Client: The target is protein giant-lens, from Chelicerata: MHVVQRCSWWMTIVWLVAALSTVRTAMVSRFPLNFRHNHKMAFRIFYQIGNSESDLPECSEMSVCNRVDTYSTPWIERQCRCPGKKVCSMSVDPRDGYTVVDKSRQLKLCEPVSQLPTCRYFRDVAWTYATYPDNTTKQTMHCVCPKNSVAYIFKHEIYNTPDGVAVLYFLACSPQSKMRCQRKEPCRLFTVKKRPDVEEVSTNTLCQCPRGHYCPEHHSQPSVISSPSSFTEEQIRTYSGYCTSELSS

The starting nanobody is: QVQLVESGGGLAKPGGSLRLSCVATGTISSRNIMGWYRQAPGKDRELVAEINGGGSTNYADSVKGRFTISRDDAKNAVYLQMSDLKSEDTAVYYCNIARPPRGGLFAGPEEYWGQGTRVTVSS

In silico complex, binder last:
Amino acid sequence: MHVVQRCSWWMTIVWLVAALSTVRTAMVSRFPLNFRHNHKMAFRIFYQIGNSESDLPECSEMSVCNRVDTYSTPWIERQCRCPGKKVCSMSVDPRDGYTVVDKSRQLKLCEPVSQLPTCRYFRDVAWTYATYPDNTTKQTMHCVCPKNSVAYIFKHEIYNTPDGVAVLYFLACSPQSKMRCQRKEPCRLFTVKKRPDVEEVSTNTLCQCPRGHYCPEHHSQPSVISSPSSFTEEQIRTYSGYCTSELSS
Amino acid sequence: QVQLVESGGGLAKPGGSLRLSCVATGTISSRNIMGWYRQAPGKDRELVAEINGGGSTNYADSVKGRFTISRDDAKNAVYLQMSDLKSEDTAVYYCNIARPPRGGLFAGPEEYWGQGTRVTVSS
């Protein structure tokens, strides 16, 4: 009797704690839900330097003028001003003709993307990404990866400057799988590295969900399962997203 | 780390005024965006107003013309002057600070939240 009551009570308590933990984690770790419902006012505009357009440098040739991320609540980071009265797109829609898509991140250019050549897999540098001691960045596009590609870092160079260390990353293109997801296979992996003041998230799409299903876009969604990290030394967590029915309740 | 303390909430009559204050401790810069959000019972949290270090503001449509956001970087403070209060303004009001994305290829903005201050507008 006491044992049955304890087992039932423990099962209820575990369920309540899991539900409370899930609710608290979702409420704390997720952006407010009204951000997703209020796109007109939902995206934030940051400047890589200063607080206004006049504080930004002029864009170099084929430099990224805006970084847009739609992983959670959309945000735009203004990088530079386009020369010659051209306006950098402020759209969160990647189909504006000025966007190179890299996972959840959109890279806006001052000129139409059609002016860039197509990269060869593995051989060409698709873009470079520089970080500077003053916390500014510069991303320069050289070519556009082929359809169904993924960009990856194949080398980096470290430069000592009078003001500190600068790092230049070089990215190349690789084919992405076009396979339909098999049953019980993840469609997307999320790699989350926690830093004291920021979460860094990398996503990799592994396969395409069948019709009527979608692949989760955020690691906190209910259909995403946390996996043990194989390299816990860097406080990196991995998450596996699985195809989810669009009719799910 | 950044800690936020809100004050100035309370009870008001319709048509009345309140002034919310939020003071931040820790590392704050003029490049942070400061703002106010609110959550009524049974509703999602929503943006009320935000202001960047250059003074650019953004307001929810429901509060335009009635609420004014301001900041004082010397005091690490953001304020919400609420005028012409309505019963629909009843909510817990939260202070928010967002830092710009930093450095890495995967970095995003970093947000900090206060504990909230309750505002009740009733006749």

Consultant: Every structure and outcome discussed here is a computed prediction, unverified by measurement.

Client: What does F106->R do in the binder's CDR3, numbering sequentially along each chain?

Consultant: Predicted binding is about the same, so the starting design remains the incumbent. Phenylalanine only grazes target R105, while arginine forms a salt bridge with target D102 and hydrogen-bonds to the target's A151 backbone. Nearby positive charge on target K103, and binder L105 losing contact with target I153, may cancel the gain.

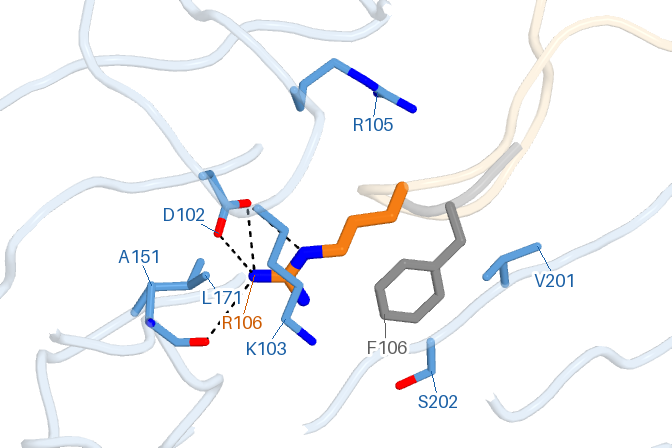
F106->R beside target D102, K103 and R105, with the old side chain gray, the new one orange and target residues blue. These views use one predicted model apiece and draw its polar contacts as dashes; the discussion ignores those that don't recur across predictions.

Client: And S30->E, in CDR1?

Consultant: It is strongly disfavored by the calculation, with no reliable placement on the target. Serine bonds to target N51 through its backbone, which glutamate also has, so the contacts leave this unexplained.

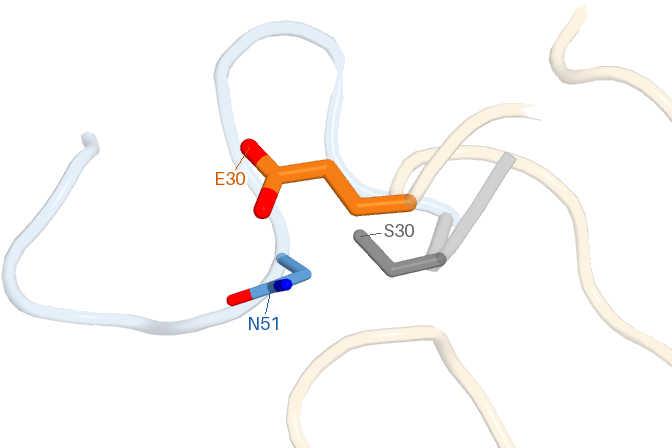
S30->E beside target N51.

Client: What about G54->P/L105->I?

Consultant: This candidate is predicted to bind far more weakly and finds no dependable position. Binder L105 normally rests against target Y129 and I153, while G54 in CDR2 only brushes target N51. Proline may strain CDR2, but neither replacement is isolated.

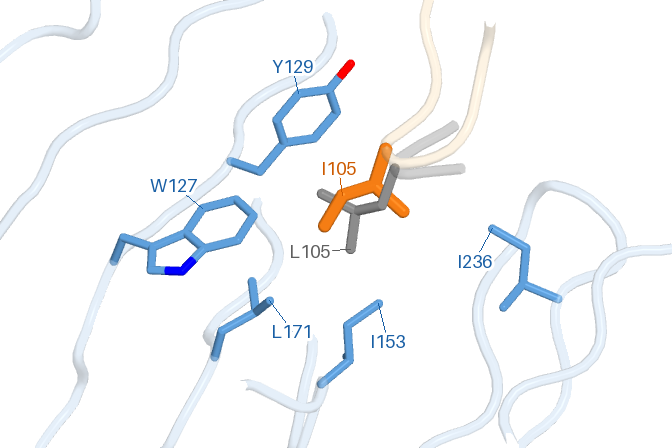
L105->I with target W127, Y129, I153 and L171.

Client: How does I33->L/F106->W fare?

Consultant: The modelled interface improves, making this the incumbent. In CDR1, leucine keeps isoleucine's contact with target F46 and adds target R44, although binder N96 loses its hydrogen bond there. Tryptophan hydrogen-bonds to target D102 and lies against I153 and L171. A large ring bearing a donor plausibly suits that mixed polar and greasy patch, though the credit is shared.

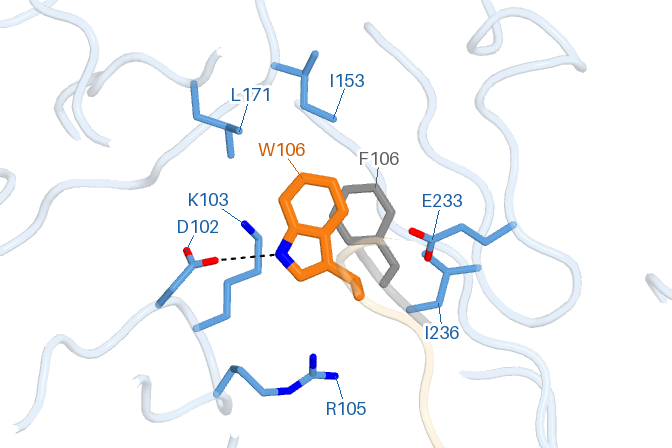
F106->W with target D102, R105, I153 and L171.

Client: Does Y112->F matter?

Consultant: The calculation is essentially indifferent, and tyrosine stays. Neither ring at this CDR3 position keeps steady contact with the target, so the hydroxyl appears to contribute little.

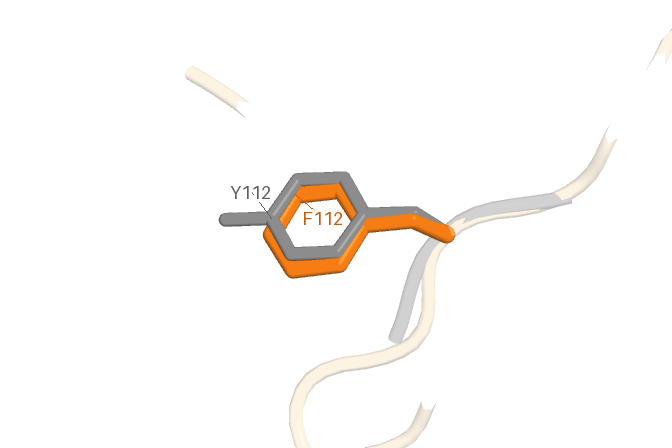
Y112->F, with the old binder laid onto the new pose and no target residue close enough to draw.

Client: What happens with R31->I/N58->E/A107->G?

Consultant: The modelled interface deteriorates sharply, leaving no credible arrangement. Binder R31 in CDR1 hydrogen-bonds to the target backbone at Y47, Q48 and G50, which an isoleucine side chain cannot do. That is a plausible cause, but N58, skimming target A42 and F43, and A107, backbone-bonded to target R105, change too.

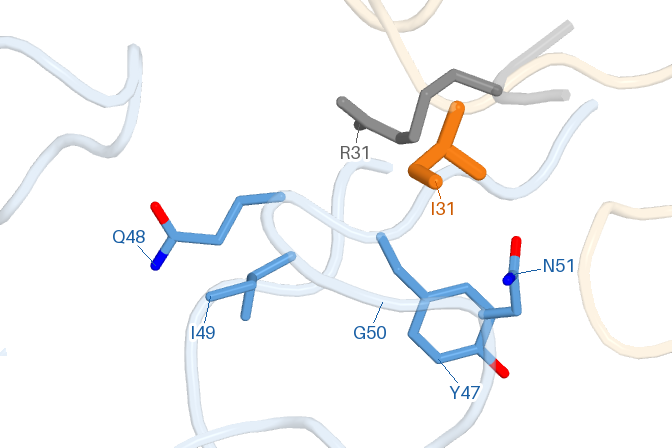
R31->I beside target Y47, Q48, I49 and G50.

Client: And L105->P/A107->L?

Consultant: The pair is predicted to bind worse. Proline keeps the backbone bonds to target R67 and R105 but trades target L171 for Y169. Leucine at 107 touches target E200 and gives up alanine's backbone bond to target R105. The binder shifts, and its R31 loses target I49 and G50, suggesting that the disturbance reaches CDR1.

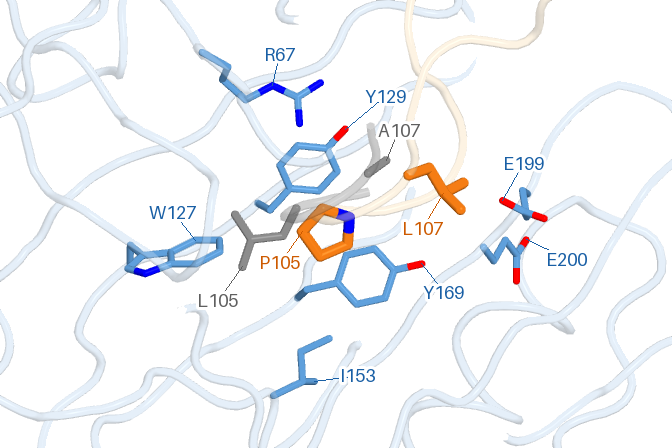
L105->P/A107->L with target R67, Y129, Y169 and E200.

Client: What does P100->I do in CDR3?

Consultant: It is predicted to bind much more weakly, with no trustworthy placement. Proline sits against target F46. Isoleucine is also hydrophobic, so the loss may concern shape or proline's restraint of the loop.

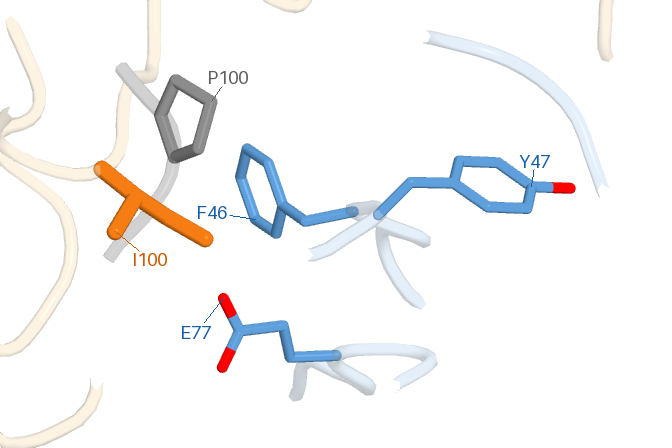
P100->I near target F46, Y47 and E77, with the variant laid onto the earlier design's pose.

Client: How about N52->R/A98->V?

Consultant: The calculation disfavors it. In CDR2, asparagine's hydrogen bond to the target's N51 backbone gives way to one from arginine to the target's I45 backbone. Valine in CDR3 touches target F46 as alanine does, but binder L33 loses that ring and R31 loses target I49 and G50. Either bulkier residue could be displacing CDR1.

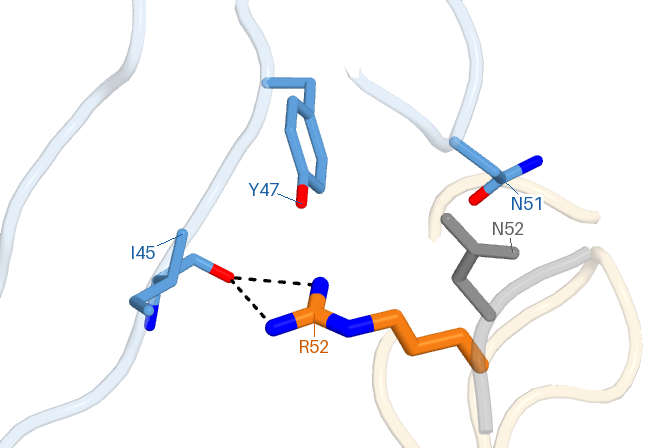
N52->R with target I45, Y47 and N51.

Client: And R99->K/P109->L/Y112->H, all in CDR3?

Consultant: Predicted binding hardly changes, so the incumbent stands. Leucine takes over proline's contacts with target F46 and W75, position 99 still only grazes F46, and 112 stays uninvolved. Elsewhere, gains seem to offset losses: binder G104 makes a backbone bond to target Y129, for example, while W106 loses its bond to target D102.

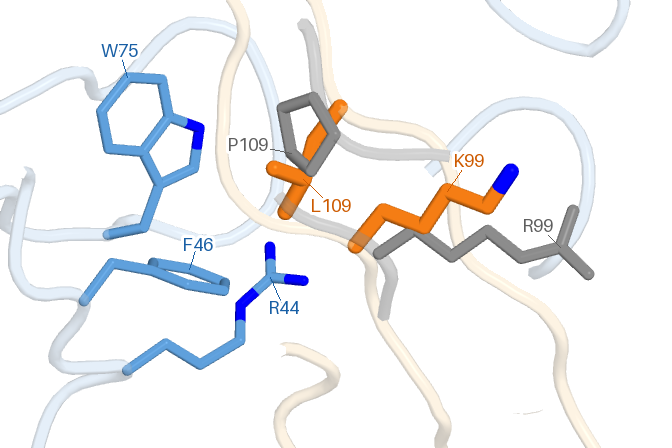
P109->L and R99->K near target R44, F46 and W75, with the old binder laid onto the new pose.

Client: What about P100->G?

Consultant: It is predicted to bind more weakly. Glycine scarcely reaches target F46, and binder R31 loses target I49 and G50. With both a bulkier and a smaller residue disfavored, proline's compact, rigid ring seems to be what suits this position.

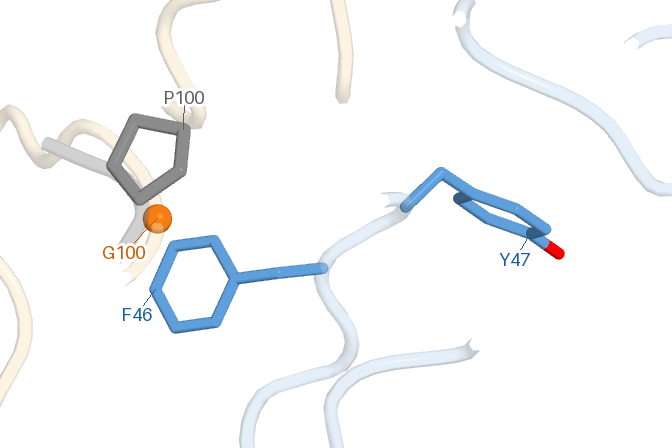
P100->G beside target F46 and Y47.

Client: How does N52->D/G54->A/P109->A come out?

Consultant: The calculation heavily disfavors it and yields no convincing complex. Aspartate lacks the side-chain donor that binder N52 can offer the target's N51 backbone, and alanine at 109 has less surface for target F46 and W75. Position 54, at the edge of target N51, also gains bulk. Any of these could contribute.

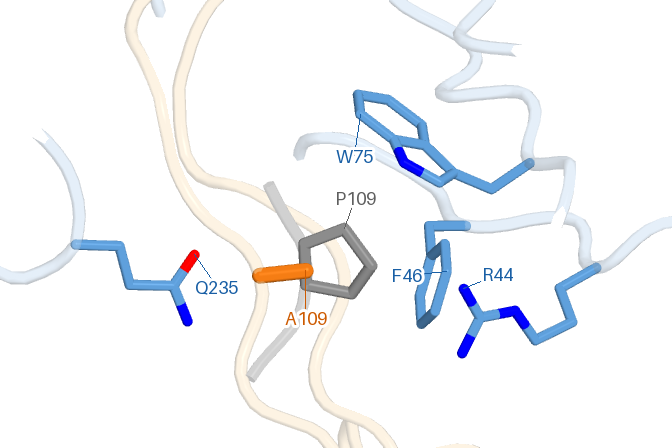
P109->A near target R44, F46 and W75, with the variant laid onto the earlier design's pose.

Client: And L105->F/E110->G/Y112->I?

Consultant: The predicted outcome is level with the incumbent, which stays. Phenylalanine preserves the backbone bonds to target R67 and R105 and the contacts with W127 and Y129, exchanging L171 for Q139. This patch apparently accepts different hydrophobic shapes. Binder positions 110 and 112 make no lasting contact before or after.

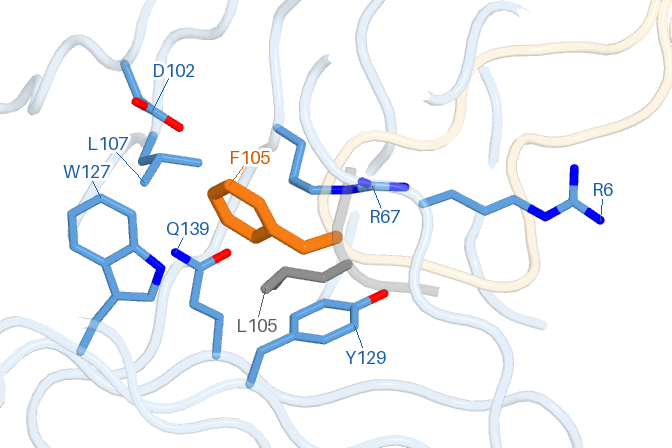
L105->F with target R67, W127, Y129 and Q139.

Client: What does E111->D do?

Consultant: It is predicted to bind more tightly and becomes the incumbent. Both acids at this CDR3 position form a salt bridge with target R44. The shorter one may hold it with less flexibility as the binder shifts, but the contacts alone do not explain the gain.

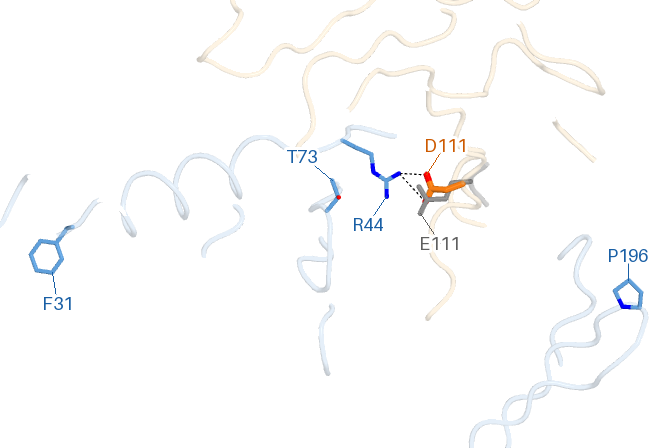
E111->D with target F31, R44 and T73.

Client: What about G54->S/G104->P/L105->V?

Consultant: The modelled interface deteriorates. Serine, like glycine, only brushes target N51. Proline settles against target Y129 and Y169, but valine has no steady contact, forfeiting leucine's backbone bonds to target R67 and R105 and its packing on Y129, I153 and L171. Proline may be bending this part of CDR3 away.

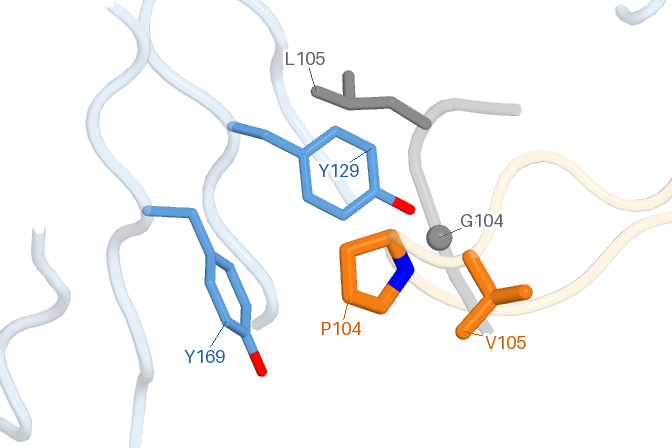
G104->P/L105->V near target Y129 and Y169, with the old binder laid onto the new pose.

Client: And G54->S/L105->V/G108->R?

Consultant: This candidate is predicted to bind better and is now the incumbent. Serine remains peripheral, but valine keeps leucine's contacts, and binder G104 gains a backbone bond to target R67. That points to proline as the previous candidate's problem. Where G108 only skims target W75, arginine forms a salt bridge with target D69, despite the like charge of target R105 nearby. The bridge probably helps, though it is not tested alone.

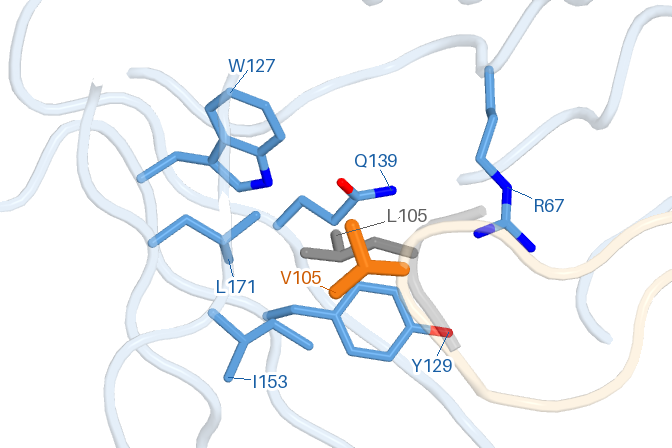
L105->V with target R67, Y129, I153 and L171.

Client: How does L33->W/W106->M fare?

Consultant: It is predicted to bind far worse. Methionine gives up tryptophan's hydrogen bond to target D102 and its packing on I153 and L171. Tryptophan at 33 adds contact with target I45, and binder E50 and N96 gain bonds to target R44, but binder S30 and R31 lose bonds to target N51 and G50. Crowding in CDR1 and a poorly filled patch at 106 may both contribute.

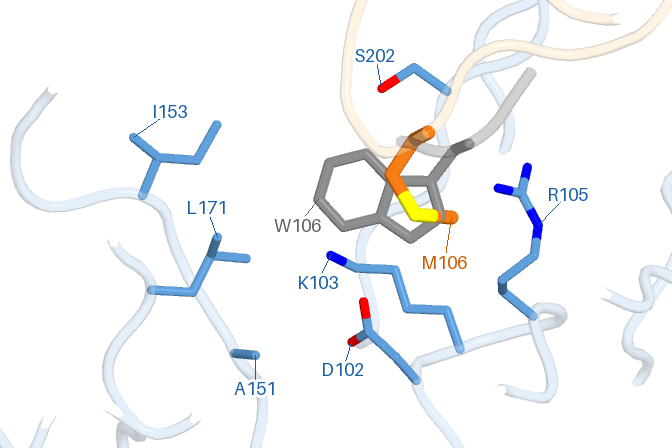
W106->M with target D102, R105, I153 and L171.

Client: Which design comes out best overall?

Consultant: The one carrying I33->L/G54->S/L105->V/F106->W/G108->R/E111->D. It is predicted to bind far better than the start, with a confidently modelled interface.

Its sequence is: QVQLVESGGGLAKPGGSLRLSCVATGTISSRNLMGWYRQAPGKDRELVAEINGSGSTNYADSVKGRFTISRDDAKNAVYLQMSDLKSEDTAVYYCNIARPPRGGVWARPEDYWGQGTRVTVSS

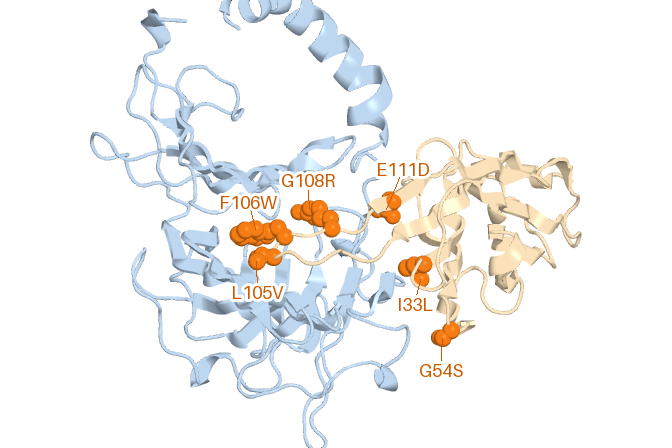
The whole final complex, with the target pale blue, the binder pale orange and side chains that differ from the start as orange spheres.

Client: So what does this target want from a binder?

Consultant: The predictions favor compact hydrophobic side chains around target F46, supplied by binder L33, A98, P100, P101 and P109, with the last two also covering target W75. Leucine appears acceptable at 109. Binder 105 suits a hydrophobic residue against target Y129, with its backbone bonded to target R67 and R105. Binder 106 suits tryptophan, which reaches target D102, I153 and L171 together.

Among polar contacts, they favor aspartate at 111 facing target R44, probably arginine at 108 facing target D69, and donors at R31 and N52 for the target backbone from Y47 to N51. Binder positions 99, 110 and 112 look permissive.

They argue against glutamate at 30 and against exchanging P100 for isoleucine or glycine. Less certainly, because these replacements come in combinations, avoid proline at 54 or 104, large residues at 33, and losing R31, N52 or W106. New contacts seem to be a poor trade when they loosen CDR1's hold on the target backbone.